# Interface variants of a nanobody against a Thermaerobacter anti-anti-sigma factor

The target is the anti-anti-sigma regulatory factor (antagonist of anti-sigma factor) from Thermaerobacter.

Target sequence: MDDVLQLPAGSGHRLLLNGDLDFERAERIAAALQRYAGGPVVLDLSRCQFIDSTGIGVLVDALRSYAARGIEVTAVRVRPAVFEVLEIVGAVDVFGRGLFEIVLDEGEDA

Starting nanobody, numbered sequentially along the chain: EVQLVESGGGLVQPGGSLRLSCAASGFTFRFFFMSWVRQAPGKGLEWIGRILFFGKTDYNPSLKSLVTISRDNSKNTLYLQMNSLRAEDTATYYCARSTSTRGPFDYWGQGTTVTVSS

A model of the two together, with the target as the first chain:
């Protein structure tokens, strides 16, 4: 199945990652995120129970790429365990706490 | 093939300083957490510290004042700066790779030996 689902959201899209963002899937997810060229985007990691260092690298690279390309990231939706890891590594401080939306349920693909 | 190669070890006098290097290849270096670990003769492994993303570091509290870990992602190199060396710092020093803040190391170097002696 697709690693990233592109769903309509307002004037842009919600990119729903379909599972964990880890070493096994990082390269495919990175490619999918880089292909996005639409309007404002929500990066939805609500189905991601686990993130490792390679996944963090993919997320950081995507956020920086979108900023450089003028694509607004309106939110990064994460579960509490993933948010904690992003806090530990310093990503929350770097990108701003207000960017992250902490969610308790997995994202729907409709 | 993942490789980690430590260098810069040798004989140093007490009170001296030494900088160790760990050259990494076979993987995207900037995507990994990196640690230094040492083993004194006849002793167990002692974790020195790690470097995460954005230059953030965590140290063994007992060694924090004596060591500094840094990385140069453009050169795929991890560094350990050690100061005010004592005889008890005599050990083999290893670099190690991790993908998790809480998980085990998946690759280790072969080590470089530091001897602190008059």
């Amino acid at each position: 199945m697709d690693d990233v689902l592109q769903l309509p959201a307002g004037s842009g899209h919600r990119l729903l990652l379909n599972g964990d963002l880890d070493f096994e899937r990082a390269e495919r997810i990175a490619a999918a995120l880089q292909r996005y060229a639409g309007g404002p985007v929500v990066l939805d990691l609500s189905r991601c129970q686990f993130i490792d260092s390679t996944g963090i690298g993919v997320l950081v690279d995507a956020l920086r790429s979108y900023a450089a390309r003028g694509i607004e990231v309106t939110a990064v939706r994460v579960r509490p365990a993933v948010f904690e890891v992003l806090e530990i590594v310093g990503a929350v401080d770097v990108f701003g706490r207000g960017l992250f939306e902490i969610v308790l349920d997995e994202g729907e693909d409709a | 093939e993942v490789q980690l190669v430590e260098s810069g070890g040798g004989l140093v006098q007490p009170g001296g300083s030494l900088r160790l290097s760990c050259a990494a290849s076979g993987f995207t270096f900037r995507f990994f957490f990196m640690s230094w670990v040492r083993q004194a003769p006849g002793k167990g492994l002692e974790w020195i510290g790690r470097i995460l993303f954005f230059g953030k570091t965590d140290y063994n509290p007992s060694l924090k004042s004596l060591v500094t870990i840094s990385r140069d992602n453009s050169k795929n190199t991890l560094y350990l700066q050690m100061n005010s060396l004592r005889a008890e710092d005599t050990a083999t020093y290893y670099c190690a790779r991790s993908t998790s803040t809480r998980g085990p190391f998946d690759y280790w170097g072969q080590g470089t030996t530091v001897t602190v002696s008059s």

All structures and all effects of sequence changes are inferred from computational predictions rather than measured.

## The CDR1 and CDR2 contacts and their CDR3 neighbours

The p.Arg30Leu, p.Leu52Asp variant's predicted binding falls far below that of the template, meaning the best design so far, here the starting nanobody. In the template, Arg30 of CDR1 forms a salt bridge with target Asp61, and Leu52 of CDR2 rests against target Val89. The variant has no reliable placement, plausibly because it both removes a charge pair and sets a carboxylate beside a nonpolar side chain.

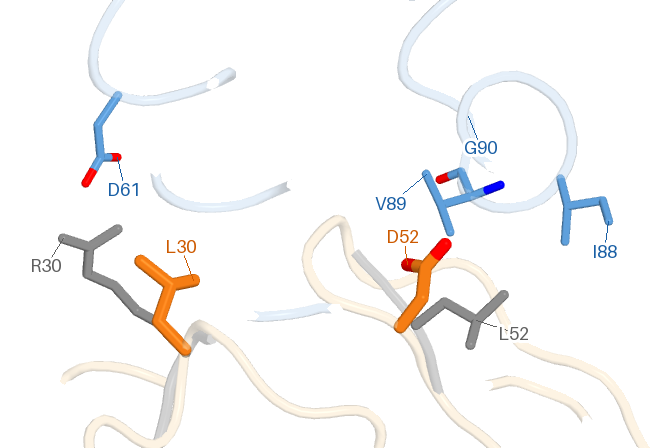
Edits p.Leu52Asp and p.Arg30Leu are overlaid on the template's pose, with old side chains gray, new ones orange, and target residues, including Asp61 and Val89, blue. Each close-up shows one of several predicted models, with close polar atoms joined by dashes; the text goes by what most predictions agree on, which may be fewer bonds.

Relative to the template, the design with p.Arg30Ala, p.Phe31Gln and p.Ser98Leu is predicted to bind far worse. Besides the salt bridge, it gives up the Phe31 ring that lies across target Thr54, Gly57 and Asp61, and it enlarges a CDR3 residue that only grazes target Ser53. No convincing complex emerges to show which change matters.

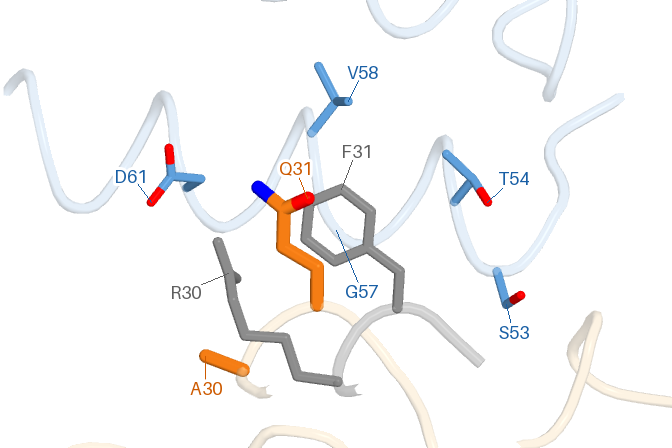
Edits p.Phe31Gln and p.Arg30Ala appear with target Thr54, Gly57 and Asp61.

For p.Phe33Leu, p.Leu52Asp and p.Ser98Gly, the computed consequence is much worse binding. Binder Phe33 and Leu52 ordinarily share target Val89, with Phe33 also meeting target Ser53. Shrinking one and charging the other may dismantle this hydrophobic patch, while glycine may loosen CDR3, although the new contacts cannot be assigned.

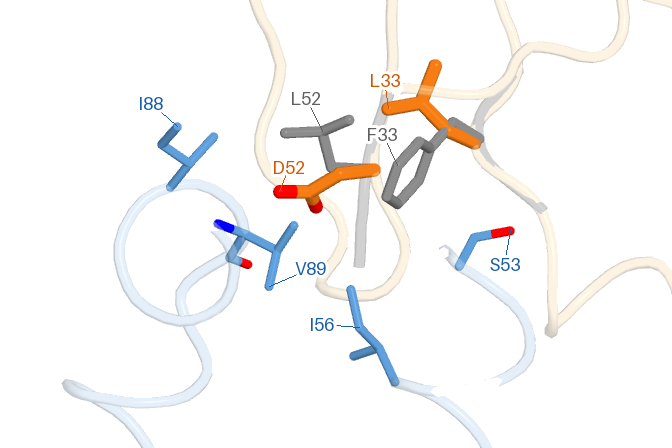
Edits p.Phe33Leu and p.Leu52Asp are overlaid on the template's pose beside target Ser53 and Val89.

If p.Arg30Asn, p.Phe32Val and p.Thr101Ser are introduced, the predicted verdict is severe impairment. The nanobody's position becomes uncertain. Neutral asparagine cannot reproduce the salt bridge, and valine is probably too short to cover target Phe23 and Thr54 as Phe32 does. Binder Thr101 has only marginal contact with target Ile88 and Val89 to lose.

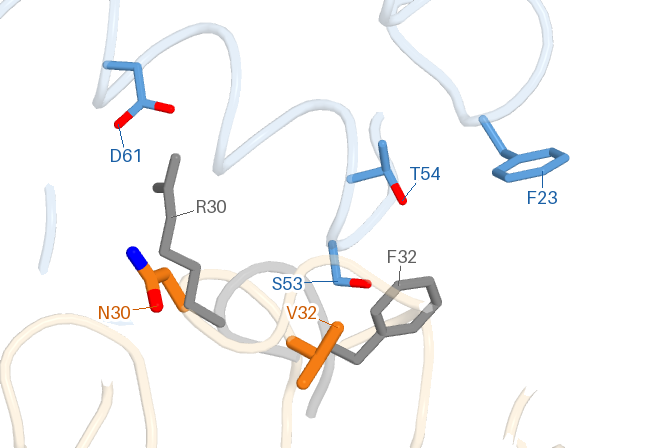
Edits p.Phe32Val and p.Arg30Asn are drawn with target Phe23, Thr54 and Asp61.

When p.Arg30Trp and p.Phe54Leu are introduced into the template, modelled binding is greatly weakened. Phe54 of CDR2 normally sits against target Val60, Gly90, Ala91 and Val94, a nonpolar surface that leucine may fill less completely. With no dependable pose, that possibility cannot be separated from the loss of charge at binder position 30.

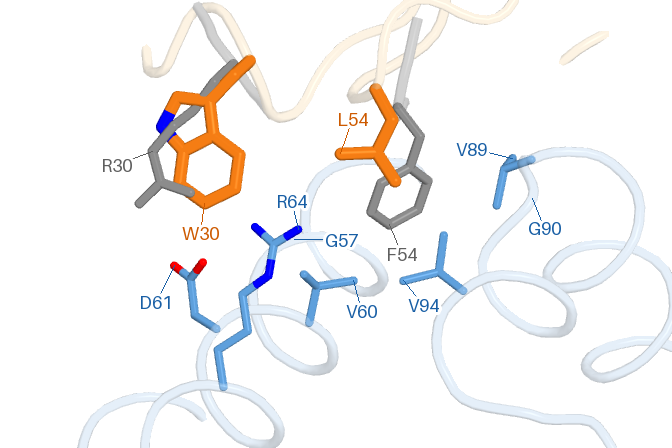
Edits p.Phe54Leu and p.Arg30Trp are overlaid on the template's pose near target Val60, Asp61 and Val94.

The p.Phe33Ser, p.Ser98Lys, p.Thr101Tyr variant underperforms the template by a wide margin in predicted binding. Its orientation is unresolved. Serine removes the ring that meets target Ser53 and Val89, and the larger CDR3 side chains may crowd places where small residues previously just brushed the target.

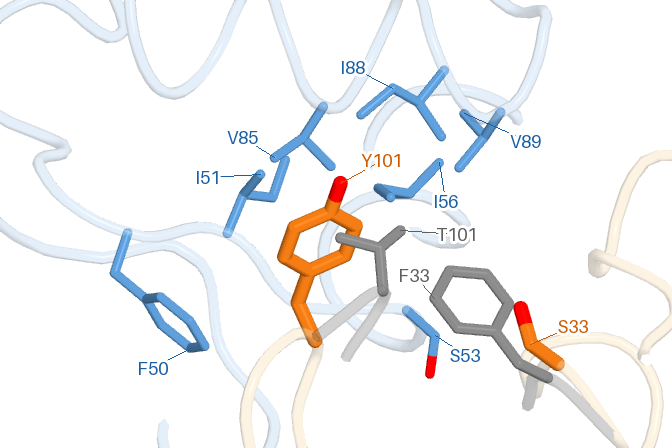
Edits p.Thr101Tyr and p.Phe33Ser are overlaid on the template's pose with target Ser53, Ile88 and Val89.

Relative to the template, a design combining p.Leu52Ile, p.Phe53Leu and p.Thr99Ile is expected to bind far worse. Binder Phe53 normally covers target Ser53, Ile56 and Gly57, while Thr99 lies against target Asp52 and makes a main-chain hydrogen bond with target Ser53. The CDR2 edits preserve hydrophobicity, so the lack of a settled pose may reflect altered shape, or a nonpolar isoleucine facing the target's aspartate.

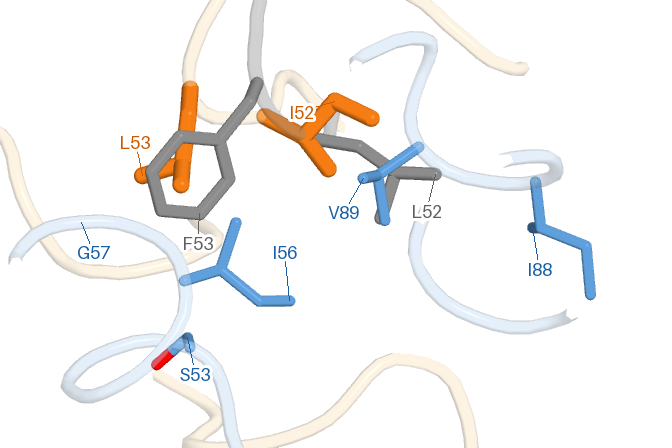
Edits p.Phe53Leu and p.Leu52Ile appear beside target Ile56, Gly57 and Val89.

For p.Phe31Tyr, p.Phe33Leu and p.Lys56Ile, the consequence is a steep fall in predicted binding. In the template, Lys56 lies along target Ile88 and Val89 and hydrogen-bonds to the backbone of the former, which an isoleucine side chain cannot do. The Phe33 ring is also gone, and without a credible complex the effect of tyrosine cannot be read.

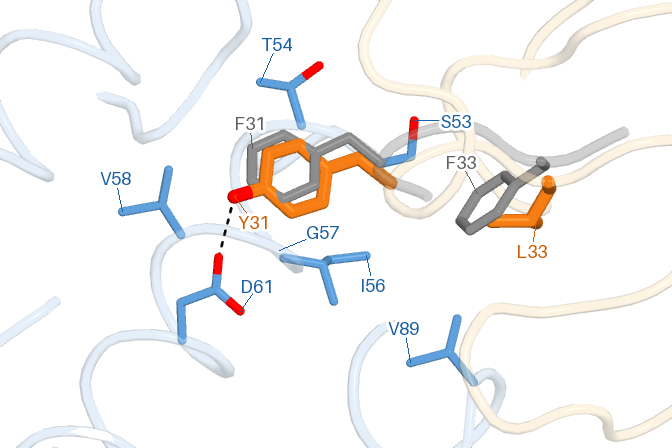
Edits p.Phe31Tyr and p.Phe33Leu are shown with target Ser53, Asp61 and Val89.

If p.Arg30Tyr and p.Phe31Ser are introduced, the computed verdict is heavy impairment. The nanobody finds no clear placement, perhaps because CDR1 loses both its charge pair with target Asp61 and its aromatic cover over the same helix.

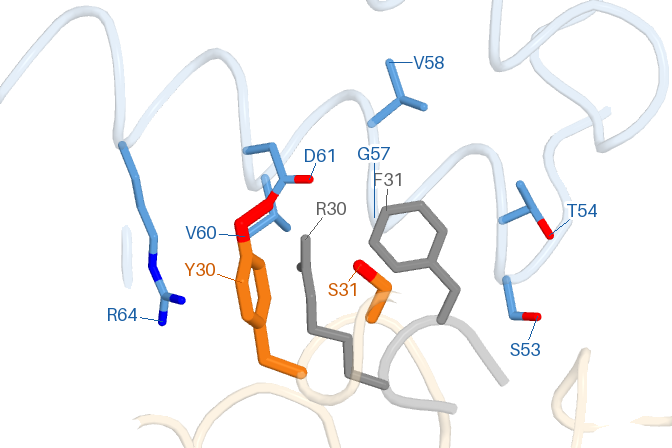
Edits p.Phe31Ser and p.Arg30Tyr are drawn near target Thr54, Gly57 and Asp61.

When p.Phe29Ser and p.Thr99Ser enter the template, predicted binding is sharply weakened. Contacts explain little here: binder Phe29 has no consistent partner on the target, serine could in principle keep the backbone bond of Thr99, and the variant's pose is unreliable. Phe29 may instead support the fold of CDR1.

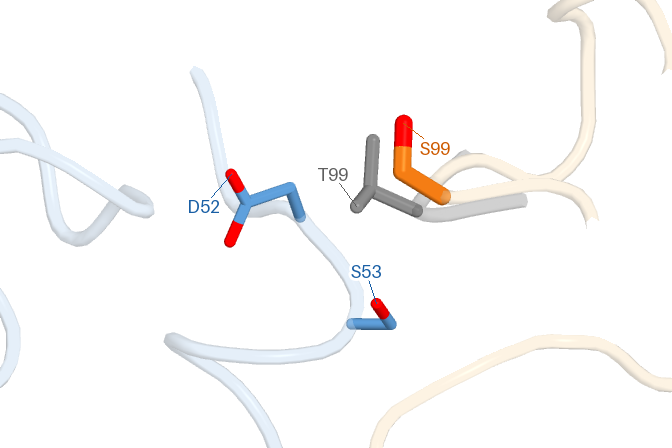
Edit p.Thr99Ser appears with target Asp52 and Ser53.

## CDR1 and CDR3 around target Asp52, Asp61 and Ile88

The p.Phe31Tyr, p.Thr99Arg variant outperforms the template in predicted binding, and both edits are carried forward. Tyr31 keeps the backbone bonds to target Ser53 and Thr54, reaches target Val58, and adds a hydrogen bond to target Asp61. Arg99 retains the main-chain bond to target Ser53 while forming a salt bridge with target Asp52 and leaning on target Phe23. Meanwhile, binder Phe32 withdraws from target Phe23, and binder Phe53 from target Gly57. Better pairing of the target's aspartates probably outweighs these losses, though neither edit is tested alone.

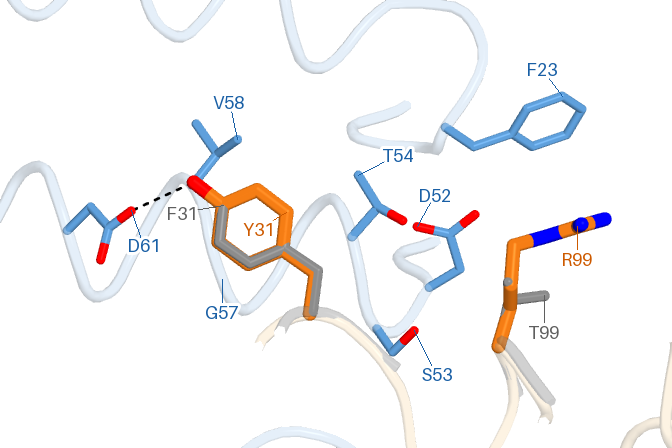
Edits p.Phe31Tyr and p.Thr99Arg are shown with target Phe23, Asp52, Val58 and Asp61.

Relative to this template, the design with p.Phe32Ser and p.Thr101Ile is predicted to bind better, and it becomes the template in turn. Phe32 by now only skims the target, so its ring may be cheap to lose. Where Thr101 meets target Ile88, Ile101 also reaches target Val89, a reasonable match between aliphatic side chains. Elsewhere, binder Phe53 regains target Gly57 and Ser100 meets target Phe50, while Tyr31 leaves target Val58.

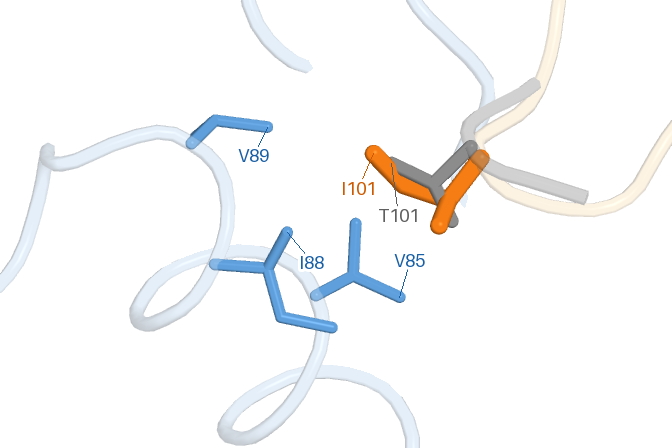
Edit p.Thr101Ile is drawn beside target Val85, Ile88 and Val89.

## The helical surfaces at target Gly57 and Val89

For p.Tyr31Asn with p.Lys56Phe, the modelled consequence is far worse binding. Asn31 keeps the backbone bond to target Ser53 and contact with target Gly57, but no longer lies against target Thr54 or bonds to target Asp61. Phe56 touches target Gly90, giving up the lysine's packing and its hydrogen bonds to the backbone of target Glu87 and Ile88. Losses at either site could account for the decline.

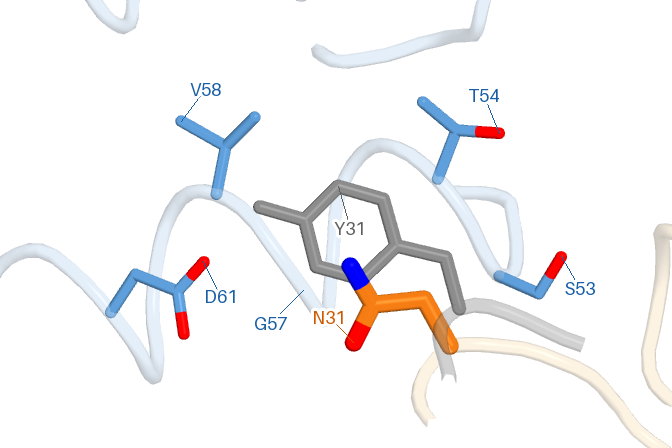
Edit p.Tyr31Asn appears with target Thr54, Gly57 and Asp61.

If p.Tyr31Phe and p.Lys56Gly are introduced, the predicted verdict is again strong impairment. Phe31 preserves the ring's packing but lacks the hydroxyl for target Asp61. Gly56 makes no lasting contact, and binder Leu52 loses target Ile88. An aromatic ring at position 31 thus seems insufficient once the hydroxyl and the lysine are both removed.

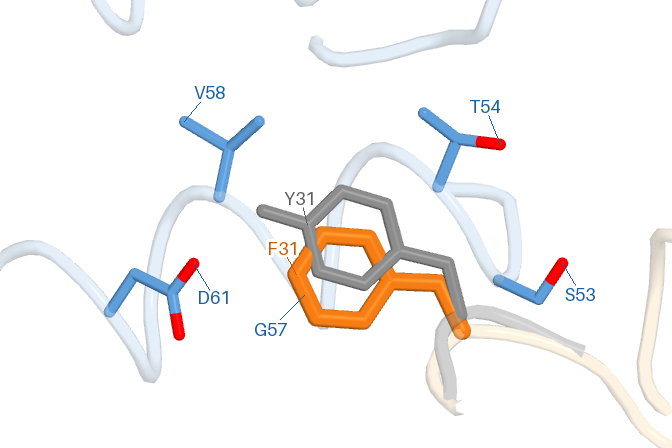
Edit p.Tyr31Phe is shown near target Thr54, Gly57 and Asp61.

When p.Phe53Lys and p.Ile101Trp are introduced into the template, computed binding is much weakened. No trustworthy pose remains. Lysine would bring a charge to the nonpolar surface at target Ile56 and Gly57, and tryptophan may be too large for the space beside target Ile88 and Val89.

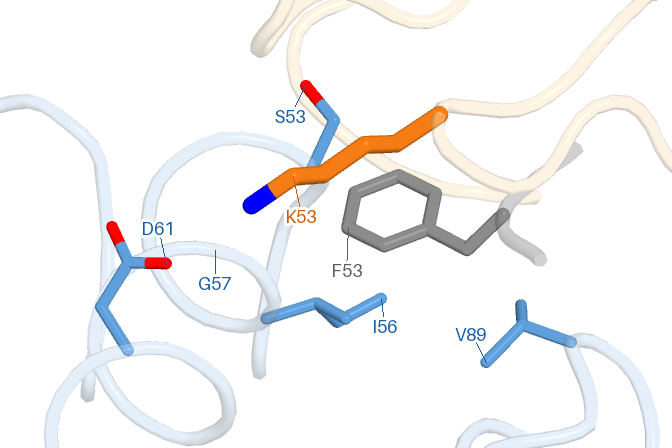
Edit p.Phe53Lys is drawn with target Ser53, Ile56 and Gly57.

## The target loop at Phe50 and the adjoining helix

The p.Tyr31His, p.Ser32Phe, p.Ser100Ile variant surpasses the template in predicted binding and replaces it. His31 keeps a hydrogen bond to target Asp61, and adds contact with target Val58 and a main-chain bond to target Thr54. The restored Phe32 rests on that same threonine, while Ile100 offers target Phe50 a more hydrophobic partner than serine. Binder Arg99 also meets target Thr54 and recovers its salt bridge to target Asp52, which had lapsed in the preceding template. The gain belongs to the edits jointly.

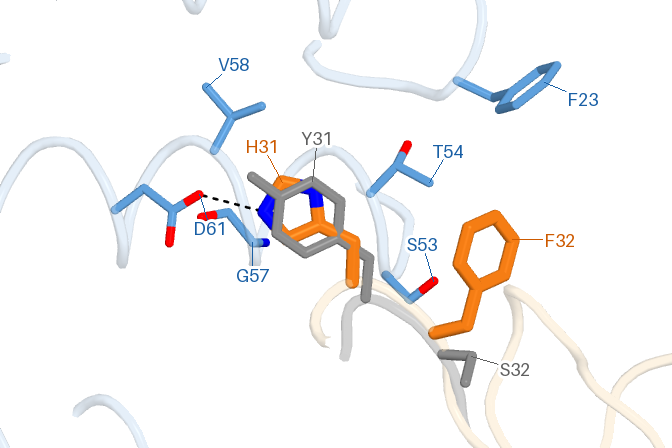
Edits p.Tyr31His and p.Ser32Phe appear with target Thr54, Val58 and Asp61.

Relative to the new template, the design with p.His31Phe and p.Arg99Ser is expected to bind worse. Phe31 loses the hydrogen bond to target Asp61. Ser99 holds the main-chain bond to target Ser53 but gives up the salt bridge and the packing against target Phe23, Asp52 and Thr54. A new salt bridge from binder Arg102 to target Glu84 apparently does not compensate.

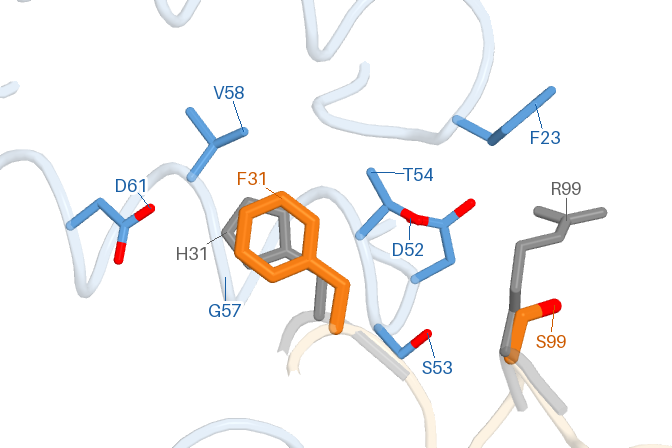
Edits p.His31Phe and p.Arg99Ser are shown with target Phe23, Asp52 and Asp61.

For p.Arg30Leu, p.His31Phe and p.Ile101Pro, the predicted consequence is far poorer binding. Target Asp61 is deprived of its arginine and histidine partners, and proline may distort CDR3 where Ile101 meets target Ile88. Both explanations are tentative, since the complex cannot be placed with confidence.

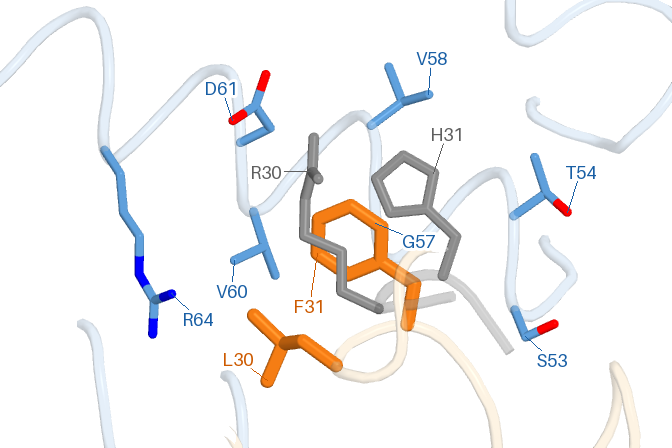
Edits p.His31Phe and p.Arg30Leu are drawn beside target Thr54, Gly57 and Asp61.

## The interface as a whole

The highest-ranked design differs from the start by p.Phe31His, p.Thr99Arg, p.Ser100Ile and p.Thr101Ile. It is predicted to bind far better than the starting nanobody, with a confidently modelled interface.

Its sequence: EVQLVESGGGLVQPGGSLRLSCAASGFTFRHFFMSWVRQAPGKGLEWIGRILFFGKTDYNPSLKSLVTISRDNSKNTLYLQMNSLRAEDTATYYCARSRIIRGPFDYWGQGTTVTVSS

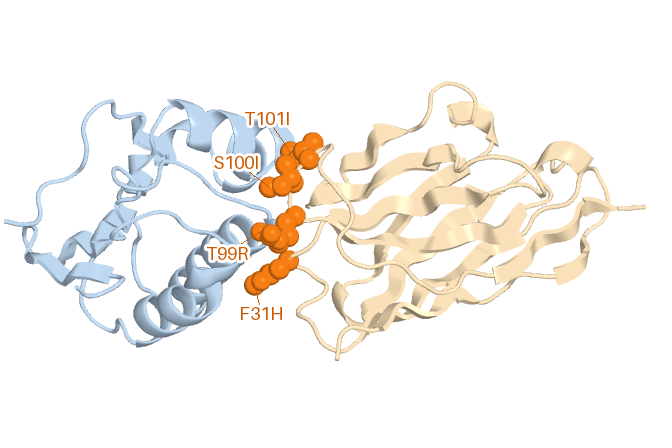
The whole final complex shows the target in pale blue and the binder in pale orange, with side chains that differ from the start as orange spheres.

Because edits always come in combination, the preferences at single positions remain inferences. The predictions favor charged or hydrogen-bonding partners for the target's aspartates: Arg30 and a polar ring at 31, histidine or tyrosine, for target Asp61, and Arg99 for target Asp52. Binder positions 31 and 99 also hold target Ser53 through backbone hydrogen bonds.

For the nonpolar surfaces, they favor binder Phe33, Leu52, Phe53 and Phe54 across target Ile56, Val60 and Val89, with Lys56 alongside, and isoleucines at 100 and 101 against target Phe50 and Ile88. Binder position 32 appears more tolerant, since both serine and phenylalanine occur in improved designs. The predictions disfavor combinations that remove Arg30 or Lys56, shrink the rings at 33, 53 or 54, put a charge at 52 or 53, or place a bulky aromatic residue or proline at 101.